# An antibody Fv against a Hyphomicrobiales transporter

The target was a transporter from Hyphomicrobiales, or possibly one domain of it.

Target sequence: MSRYTVQITNGTTTDDEGTIGYDRPLRTFFLQAFPDPETDECALWLGAFLEEYPTLESIIEAARTQGYEVRGLTKEMMLAMLKEAGPPHPPSLGERLGIVR

Starting Fv: VH: EVQLQESGPSLVKPSQTLSLTCSVTGDSVTNYRRSWIRKFPGNKLEYMGYIYYGGHTYYHPSLKSRISITRDTSKNQYYLQLNSVTTEDTATYYCARLPVLYWGQGTSVTVSS VL: DIVLTQSPATLSVTPGDSVSLSCRASQSVSKSLHWYQQKSHESPRLLIKYASQRVSGIPSRFSGSGSGTDFTLSINSVETEDFGMYFCQQSFTRLITFGGGTKLEIK

The site included a polar loop bearing Thr39 and Glu41, a strand through Ala43 and Trp45, and hydrophobic Leu26, Phe49 and Leu50. All structures and effects on binding were computed, not measured.

Numbering runs sequentially along each chain, and residues without a chain label are the target's. Each round began from the best design so far, the template.

## Heavy-chain loops along the target strand

Round 1 changed heavy-chain tyrosine 32 to tryptophan. The tyrosine lay against Glu41, Cys42 and Ala43 and hydrogen-bonded to the Glu41 backbone. With this mutation, recognition of the target was predicted to improve, and the variant became the template. Tryptophan gave up that bond but kept the packing and a backbone pairing with Ala43. It also reached Asp36, so its broader ring probably repaid the loss.

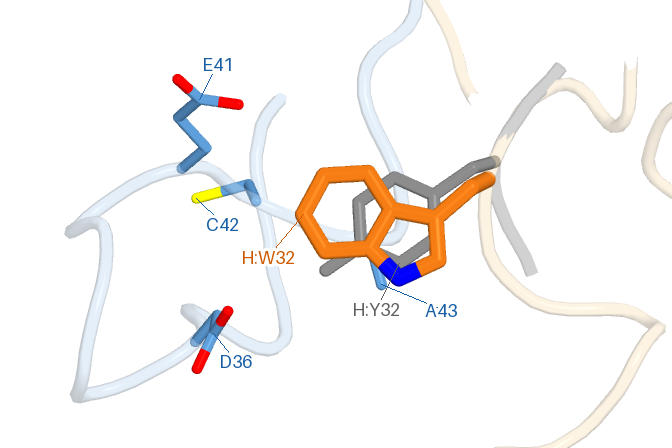
Heavy-chain tyrosine 32 (gray) to tryptophan (orange), with target Asp36, Glu41, Cys42 and Ala43 in blue. Here and below, any dashes link polar atoms that lie close in one sampled model; the discussion ignores those that don't recur across predictions.

Round 2 changed heavy-chain tryptophan 32, which covered Asp36 and Glu41 through Ala43, to methionine. Upon this mutation, the modelled complex formed far less readily. No reliable pose emerged, but a flexible side chain may have been a poor substitute for a flat ring.

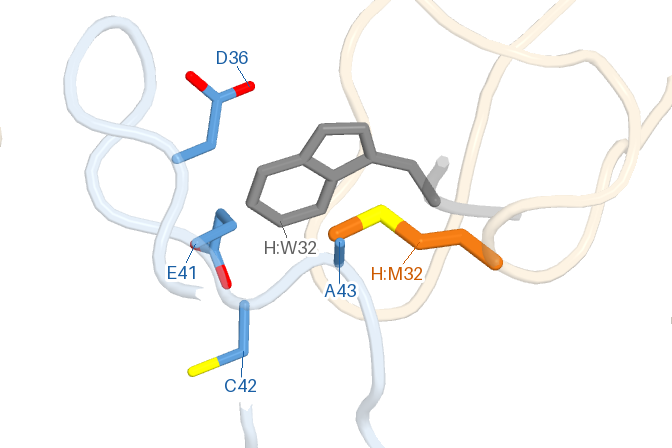
Heavy-chain tryptophan 32 to methionine, beside target Asp36, Glu41, Cys42 and Ala43.

Round 3 changed heavy-chain proline 99, which rested on Trp45 and Phe49, to methionine. The mutant's predicted binding was greatly diminished, and its placement was uncertain. Proline likely both stiffened the loop and fitted compactly against the aromatic rings.

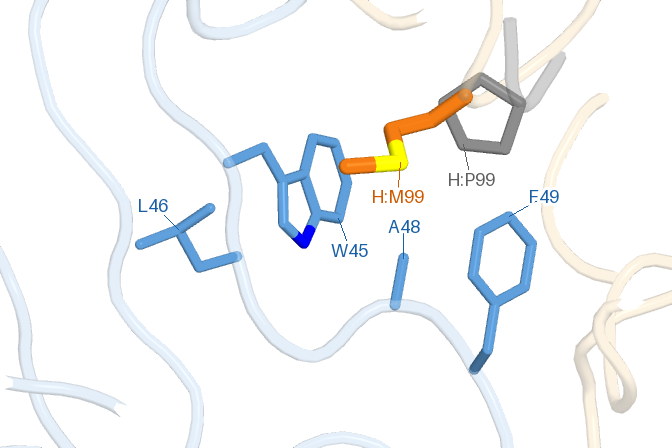
Heavy-chain proline 99 to methionine, near target Trp45 and Phe49.

Round 4 changed heavy-chain glycine 54, which grazed Gln66, to aspartate. Predicted affinity stood far below the template's. Aspartate only brushed Thr65, while heavy-chain Trp32 lost its backbone bond to Ala43 and packing on Leu44 and Thr39 weakened. The turn may have needed glycine's flexibility or small size.

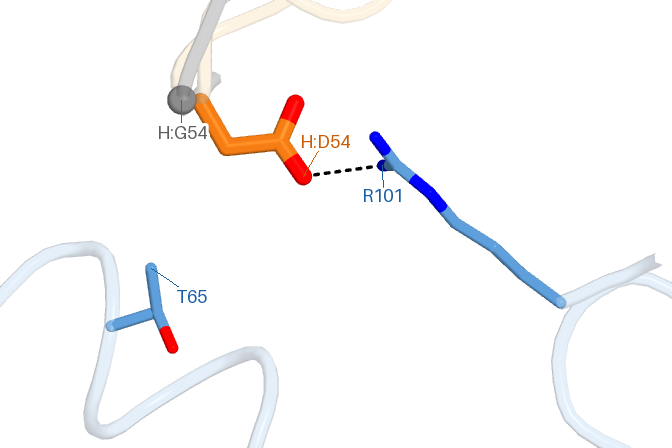
Heavy-chain glycine 54 to aspartate, near target Thr65 and Arg101, with the old binder laid onto the new pose.

Round 5 changed heavy-chain tyrosine 53, which touched Leu44, Gln66 and Tyr68, to aspartate. Put simply, the binder was expected to stick about as before, and the template stayed. Aspartate only skimmed Gln66 and Tyr68, suggesting that the ring had brought little net benefit.

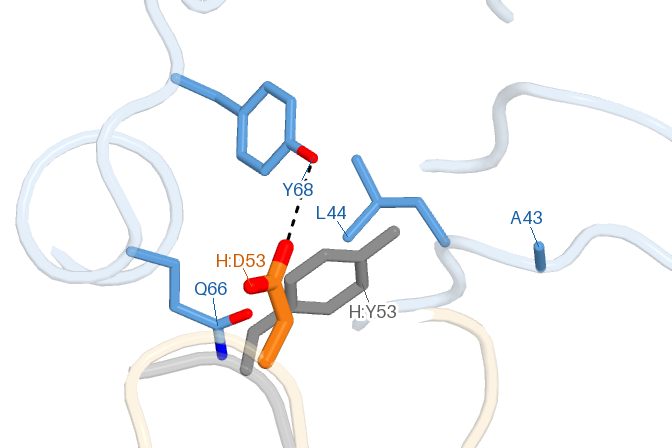
Heavy-chain tyrosine 53 to aspartate, beside target Leu44, Gln66 and Tyr68.

## Both chains around the strand and its flanking loops

Round 6 changed heavy-chain arginine 33 to tyrosine, tyrosine 53 to glutamine and valine 100 to leucine. The arginine bonded to the Trp45 backbone and lay on Phe49; the tyrosine touched Leu44, Gln66 and Tyr68, and the valine Glu41. For a binder carrying these mutations, predicted affinity fell steeply. No dependable pose remained, and the cause could not be assigned to one mutation.

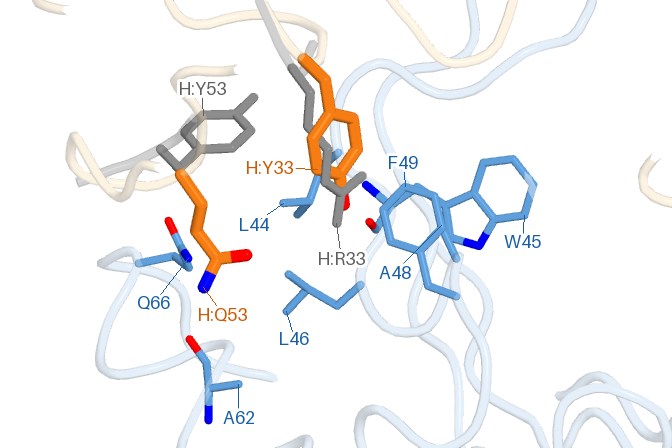
Heavy-chain tyrosine 53 to glutamine and arginine 33 to tyrosine, laid onto the earlier pose near target Trp45, Phe49 and Gln66.

Round 7 changed heavy-chain tryptophan 32 to valine, heavy-chain histidine 56 to leucine and light-chain lysine 49 to histidine. The tryptophan covered Asp36 and Glu41 through Ala43, and the original histidine grazed Thr65 and Gln66. The lysine bonded to the Thr39 backbone and formed a salt bridge with Glu41. Recognition was predicted to deteriorate sharply. The pose was unresolved, though losing the ring or the salt bridge could each have contributed.

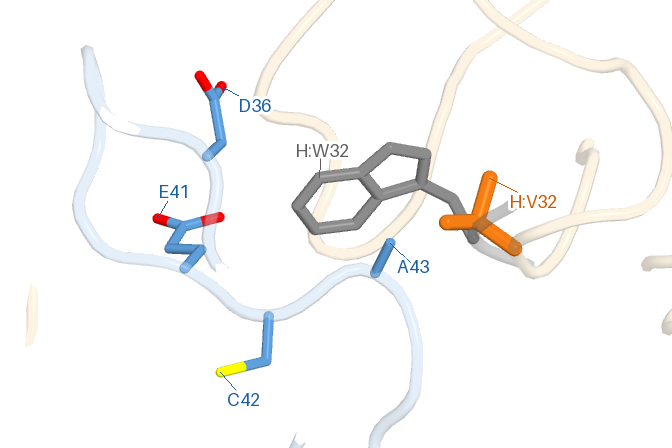
Heavy-chain tryptophan 32 to valine, laid onto the earlier pose beside target Asp36 and Glu41 through Ala43.

Round 8 changed heavy-chain tryptophan 32 back to tyrosine, light-chain serine 32 to tyrosine and light-chain phenylalanine 92 to valine. The tryptophan covered the same patch, the serine had no lasting contact, and the phenylalanine lay on Leu26 and Leu50. Upon these mutations, the modelled complex formed more readily, and all three entered the template.

Light-chain Tyr32 hydrogen-bonded to Asp23 and leaned on Leu26, a plausible source of the gain that this round did not isolate. Heavy-chain Tyr32 regained its Glu41 backbone bond, and valine kept the leucine contacts and a backbone pairing with Leu50. Heavy-chain Arg97 and Tyr102 lost polar contacts with Glu41, and light-chain Thr93 left Leu50.

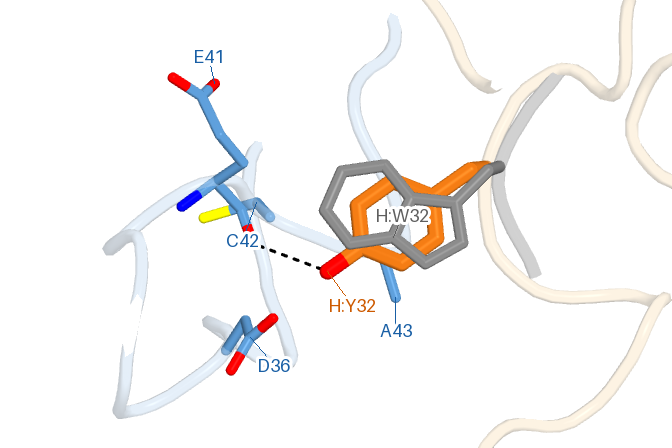
Heavy-chain tryptophan 32 to tyrosine, beside target Asp36, Glu41, Cys42 and Ala43.

Round 9 changed heavy-chain tyrosine 53, by then against Leu46 and Gln66, to isoleucine. The mutant's predicted binding was enhanced, and it became the template. Isoleucine nestled against Gln66 and Tyr68, and heavy-chain Gly54 gained a backbone hydrogen bond to Gln66. A compact hydrophobic group perhaps let the loop settle closer while supplying packing that aspartate had lacked.

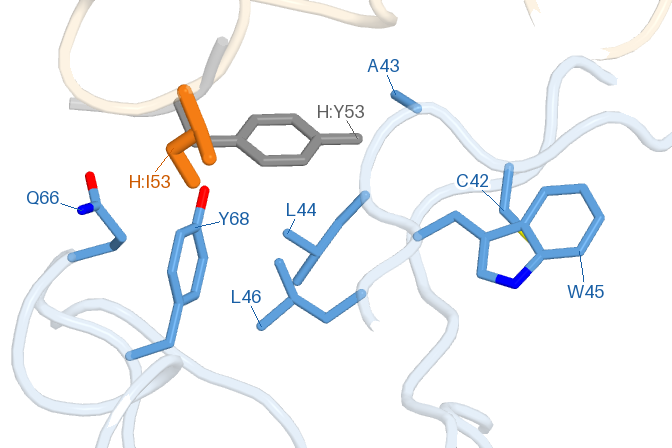
Heavy-chain tyrosine 53 to isoleucine, near target Leu46, Gln66 and Tyr68.

## The surface around target Phe49 and Leu26

Round 10 changed heavy-chain arginine 33 to asparagine, light-chain serine 91 to arginine and light-chain arginine 94 to lysine. Both original arginines lay on Phe49, the heavy-chain one also bonding to the Trp45 backbone, and the serine grazed Ala48 and Phe49. Predicted affinity was much diminished versus the template.

In a shifted pose, the new arginine reached Trp45 and the Ala48 backbone, and lysine stayed on Phe49. Asparagine held no contact, and heavy-chain Tyr32 and Tyr52 lost their bonds to the strand backbone. New interactions, including ones with Glu41 and Glu52, apparently could not compensate.

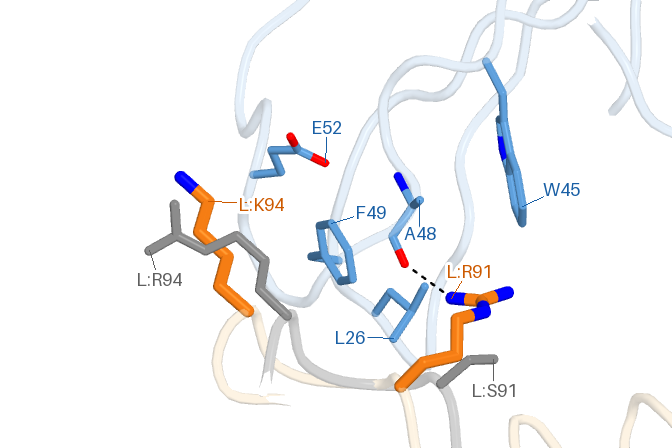
Light-chain arginine 94 to lysine and serine 91 to arginine, near target Trp45, Ala48 and Phe49.

Round 11 changed heavy-chain arginine 33 to isoleucine, heavy-chain isoleucine 53 to asparagine and light-chain valine 92 to methionine. The old residues had engaged Trp45 and Phe49, Gln66 and Tyr68, and Leu26 and Leu50, respectively. In short, the binder was expected to stick far less tightly. Asparagine bonded to the Ala43 backbone, but heavy-chain Ile33 and Tyr52 made no bonds to the strand, and methionine lost the packing on Leu50. Any of these losses might have mattered.

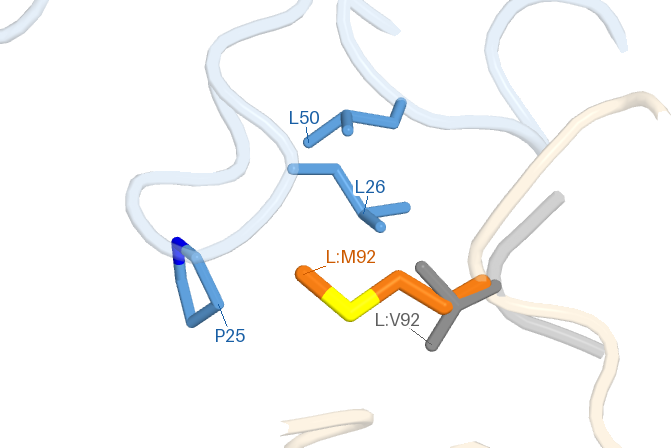
Light-chain valine 92 to methionine, beside target Pro25, Leu26 and Leu50.

Round 12 changed light-chain serine 91, in faint contact with Ala48 and Phe49, to glycine. With the binder carrying glycine, predicted affinity fell. The local contacts were unchanged and did not explain this. Heavy-chain Pro99 slipped off Phe49, and heavy-chain Tyr102 off Thr39 and Glu41, perhaps because a looser loop unsettled its neighbours.

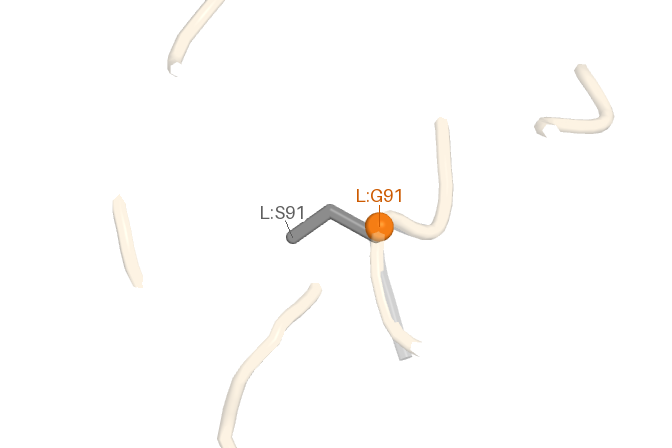
Light-chain serine 91 to glycine, with no target residue close enough to be drawn.

Round 13 changed light-chain tyrosine 32, which bonded to Asp23 and leaned on Leu26, back to serine. Recognition was predicted to deteriorate greatly. Serine scarcely reached Leu26 and missed Asp23, while heavy-chain contacts with Gln66, Phe49 and Thr39 thinned. This lone reversion supported the tyrosine as a major contributor to round 8, probably through both ring and hydroxyl.

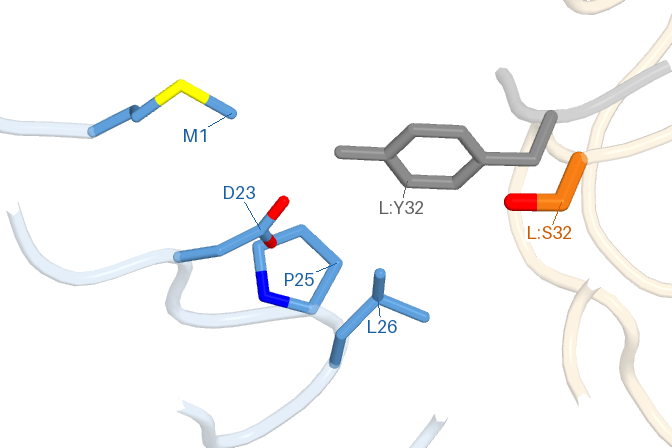
Light-chain tyrosine 32 to serine, near target Asp23, Pro25 and Leu26.

Round 14 changed heavy-chain arginine 97 to lysine, heavy-chain valine 100 to alanine and light-chain threonine 93 to tryptophan. The arginine formed a salt bridge with Asp36 and bonded to Thr39, the valine touched Glu41, and the threonine grazed Phe49. Upon these mutations, the modelled complex formed far less readily. In a different pose, tryptophan bonded to Asp23 and Gln32 and covered Phe30 and Trp45 through Ala48, while lysine and alanine largely disengaged. The new contacts seemingly could not replace the original arrangement.

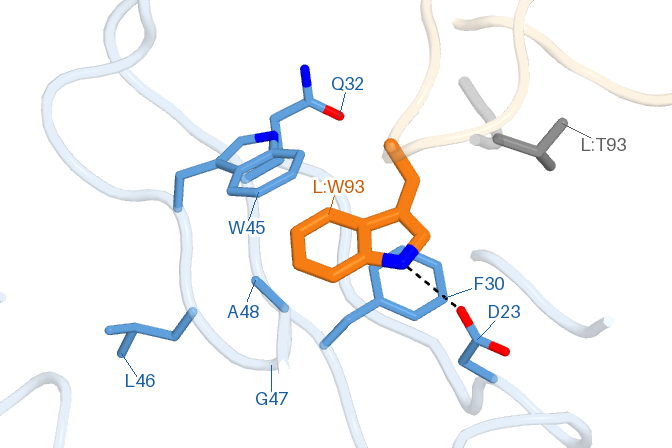
Light-chain threonine 93 to tryptophan, near target Asp23, Phe30, Gln32 and Trp45, with the old binder laid onto the new pose.

Round 15 changed heavy-chain arginine 33, partner of the Trp45 backbone and Phe49, to leucine. The mutant's predicted binding was greatly diminished. Leucine still touched Phe49 but could not donate the hydrogen bond, and heavy-chain Tyr52 lost its bond to Ala43. Hydrophobic packing alone appeared insufficient here.

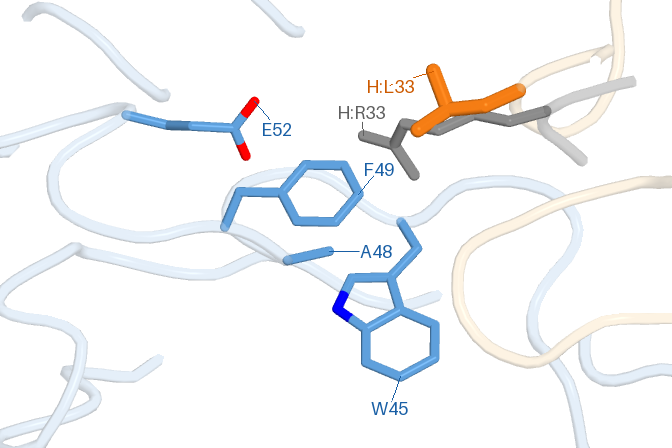
Heavy-chain arginine 33 to leucine, near target Trp45, Ala48, Phe49 and Glu52.

Round 16 changed heavy-chain isoleucine 53 to asparagine, light-chain arginine 54 to serine and light-chain valine 92 to phenylalanine. The isoleucine touched Gln66 and Tyr68, the valine touched Leu26 and Leu50, and the arginine had no persistent contact. Predicted affinity stood far below the template's. With no trustworthy pose, contacts could not explain the drop or single out a mutation.

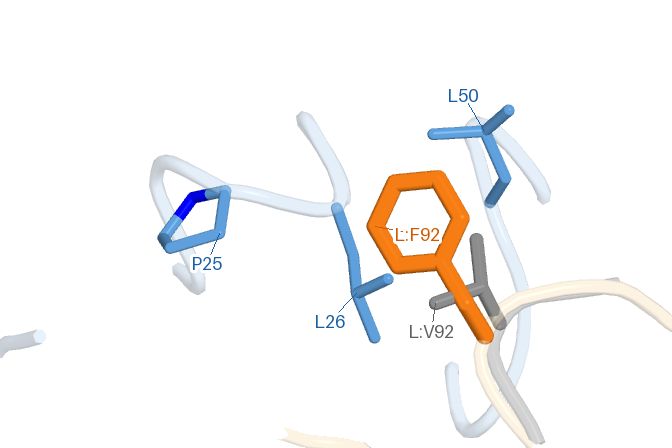
Light-chain valine 92 to phenylalanine, laid onto the earlier pose beside target Pro25, Leu26 and Leu50.

## The whole interface

The round 9 design was the best overall, with a confidently modelled interface and far better predicted binding than the start. Its net mutations were heavy-chain tyrosine 53 to isoleucine, light-chain serine 32 to tyrosine and light-chain phenylalanine 92 to valine.

Final Fv: VH: EVQLQESGPSLVKPSQTLSLTCSVTGDSVTNYRRSWIRKFPGNKLEYMGYIYIGGHTYYHPSLKSRISITRDTSKNQYYLQLNSVTTEDTATYYCARLPVLYWGQGTSVTVSS VL: DIVLTQSPATLSVTPGDSVSLSCRASQSVSKYLHWYQQKSHESPRLLIKYASQRVSGIPSRFSGSGSGTDFTLSINSVETEDFGMYFCQQSVTRLITFGGGTKLEIK

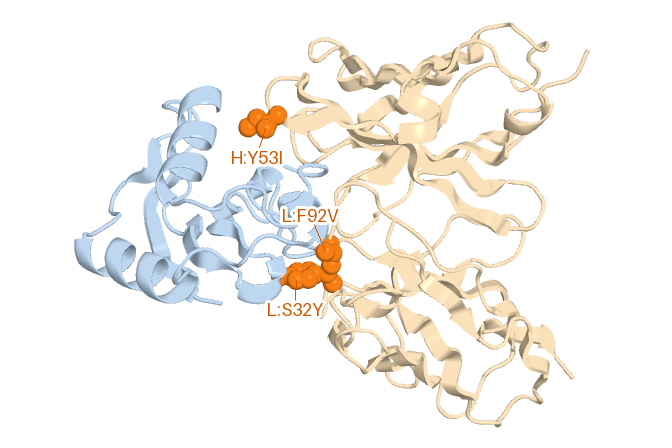
The final complex, with the target pale blue, the binder pale orange and side chains differing from the start as orange spheres.

The predictions favored a binder that hydrogen-bonded to the target backbone from Glu41 to Trp45, through heavy-chain positions 32, 33 and 52. Heavy-chain position 32 called for an aromatic ring: tryptophan beat tyrosine in isolation but was not tested in the final background. Heavy-chain Arg33 supplied both a hydrogen-bond donor and packing on Phe49, and every variant lacking it fared far worse.

At the edges, the predictions favored light-chain Tyr32 against Asp23 and Leu26, and compact, hydrophobic heavy-chain Ile53 against Gln66 and Tyr68. Heavy-chain Arg97 and light-chain Lys49 paired with acidic Asp36 and Glu41, and light-chain Val92 with the Leu50 backbone, though none was tested alone.

The mutations to avoid were methionine at heavy-chain position 32 or in place of heavy-chain Pro99, aspartate for heavy-chain Gly54, and glycine for light-chain Ser91. The predictions also disfavored combinations that gained new contacts while displacing the established pose.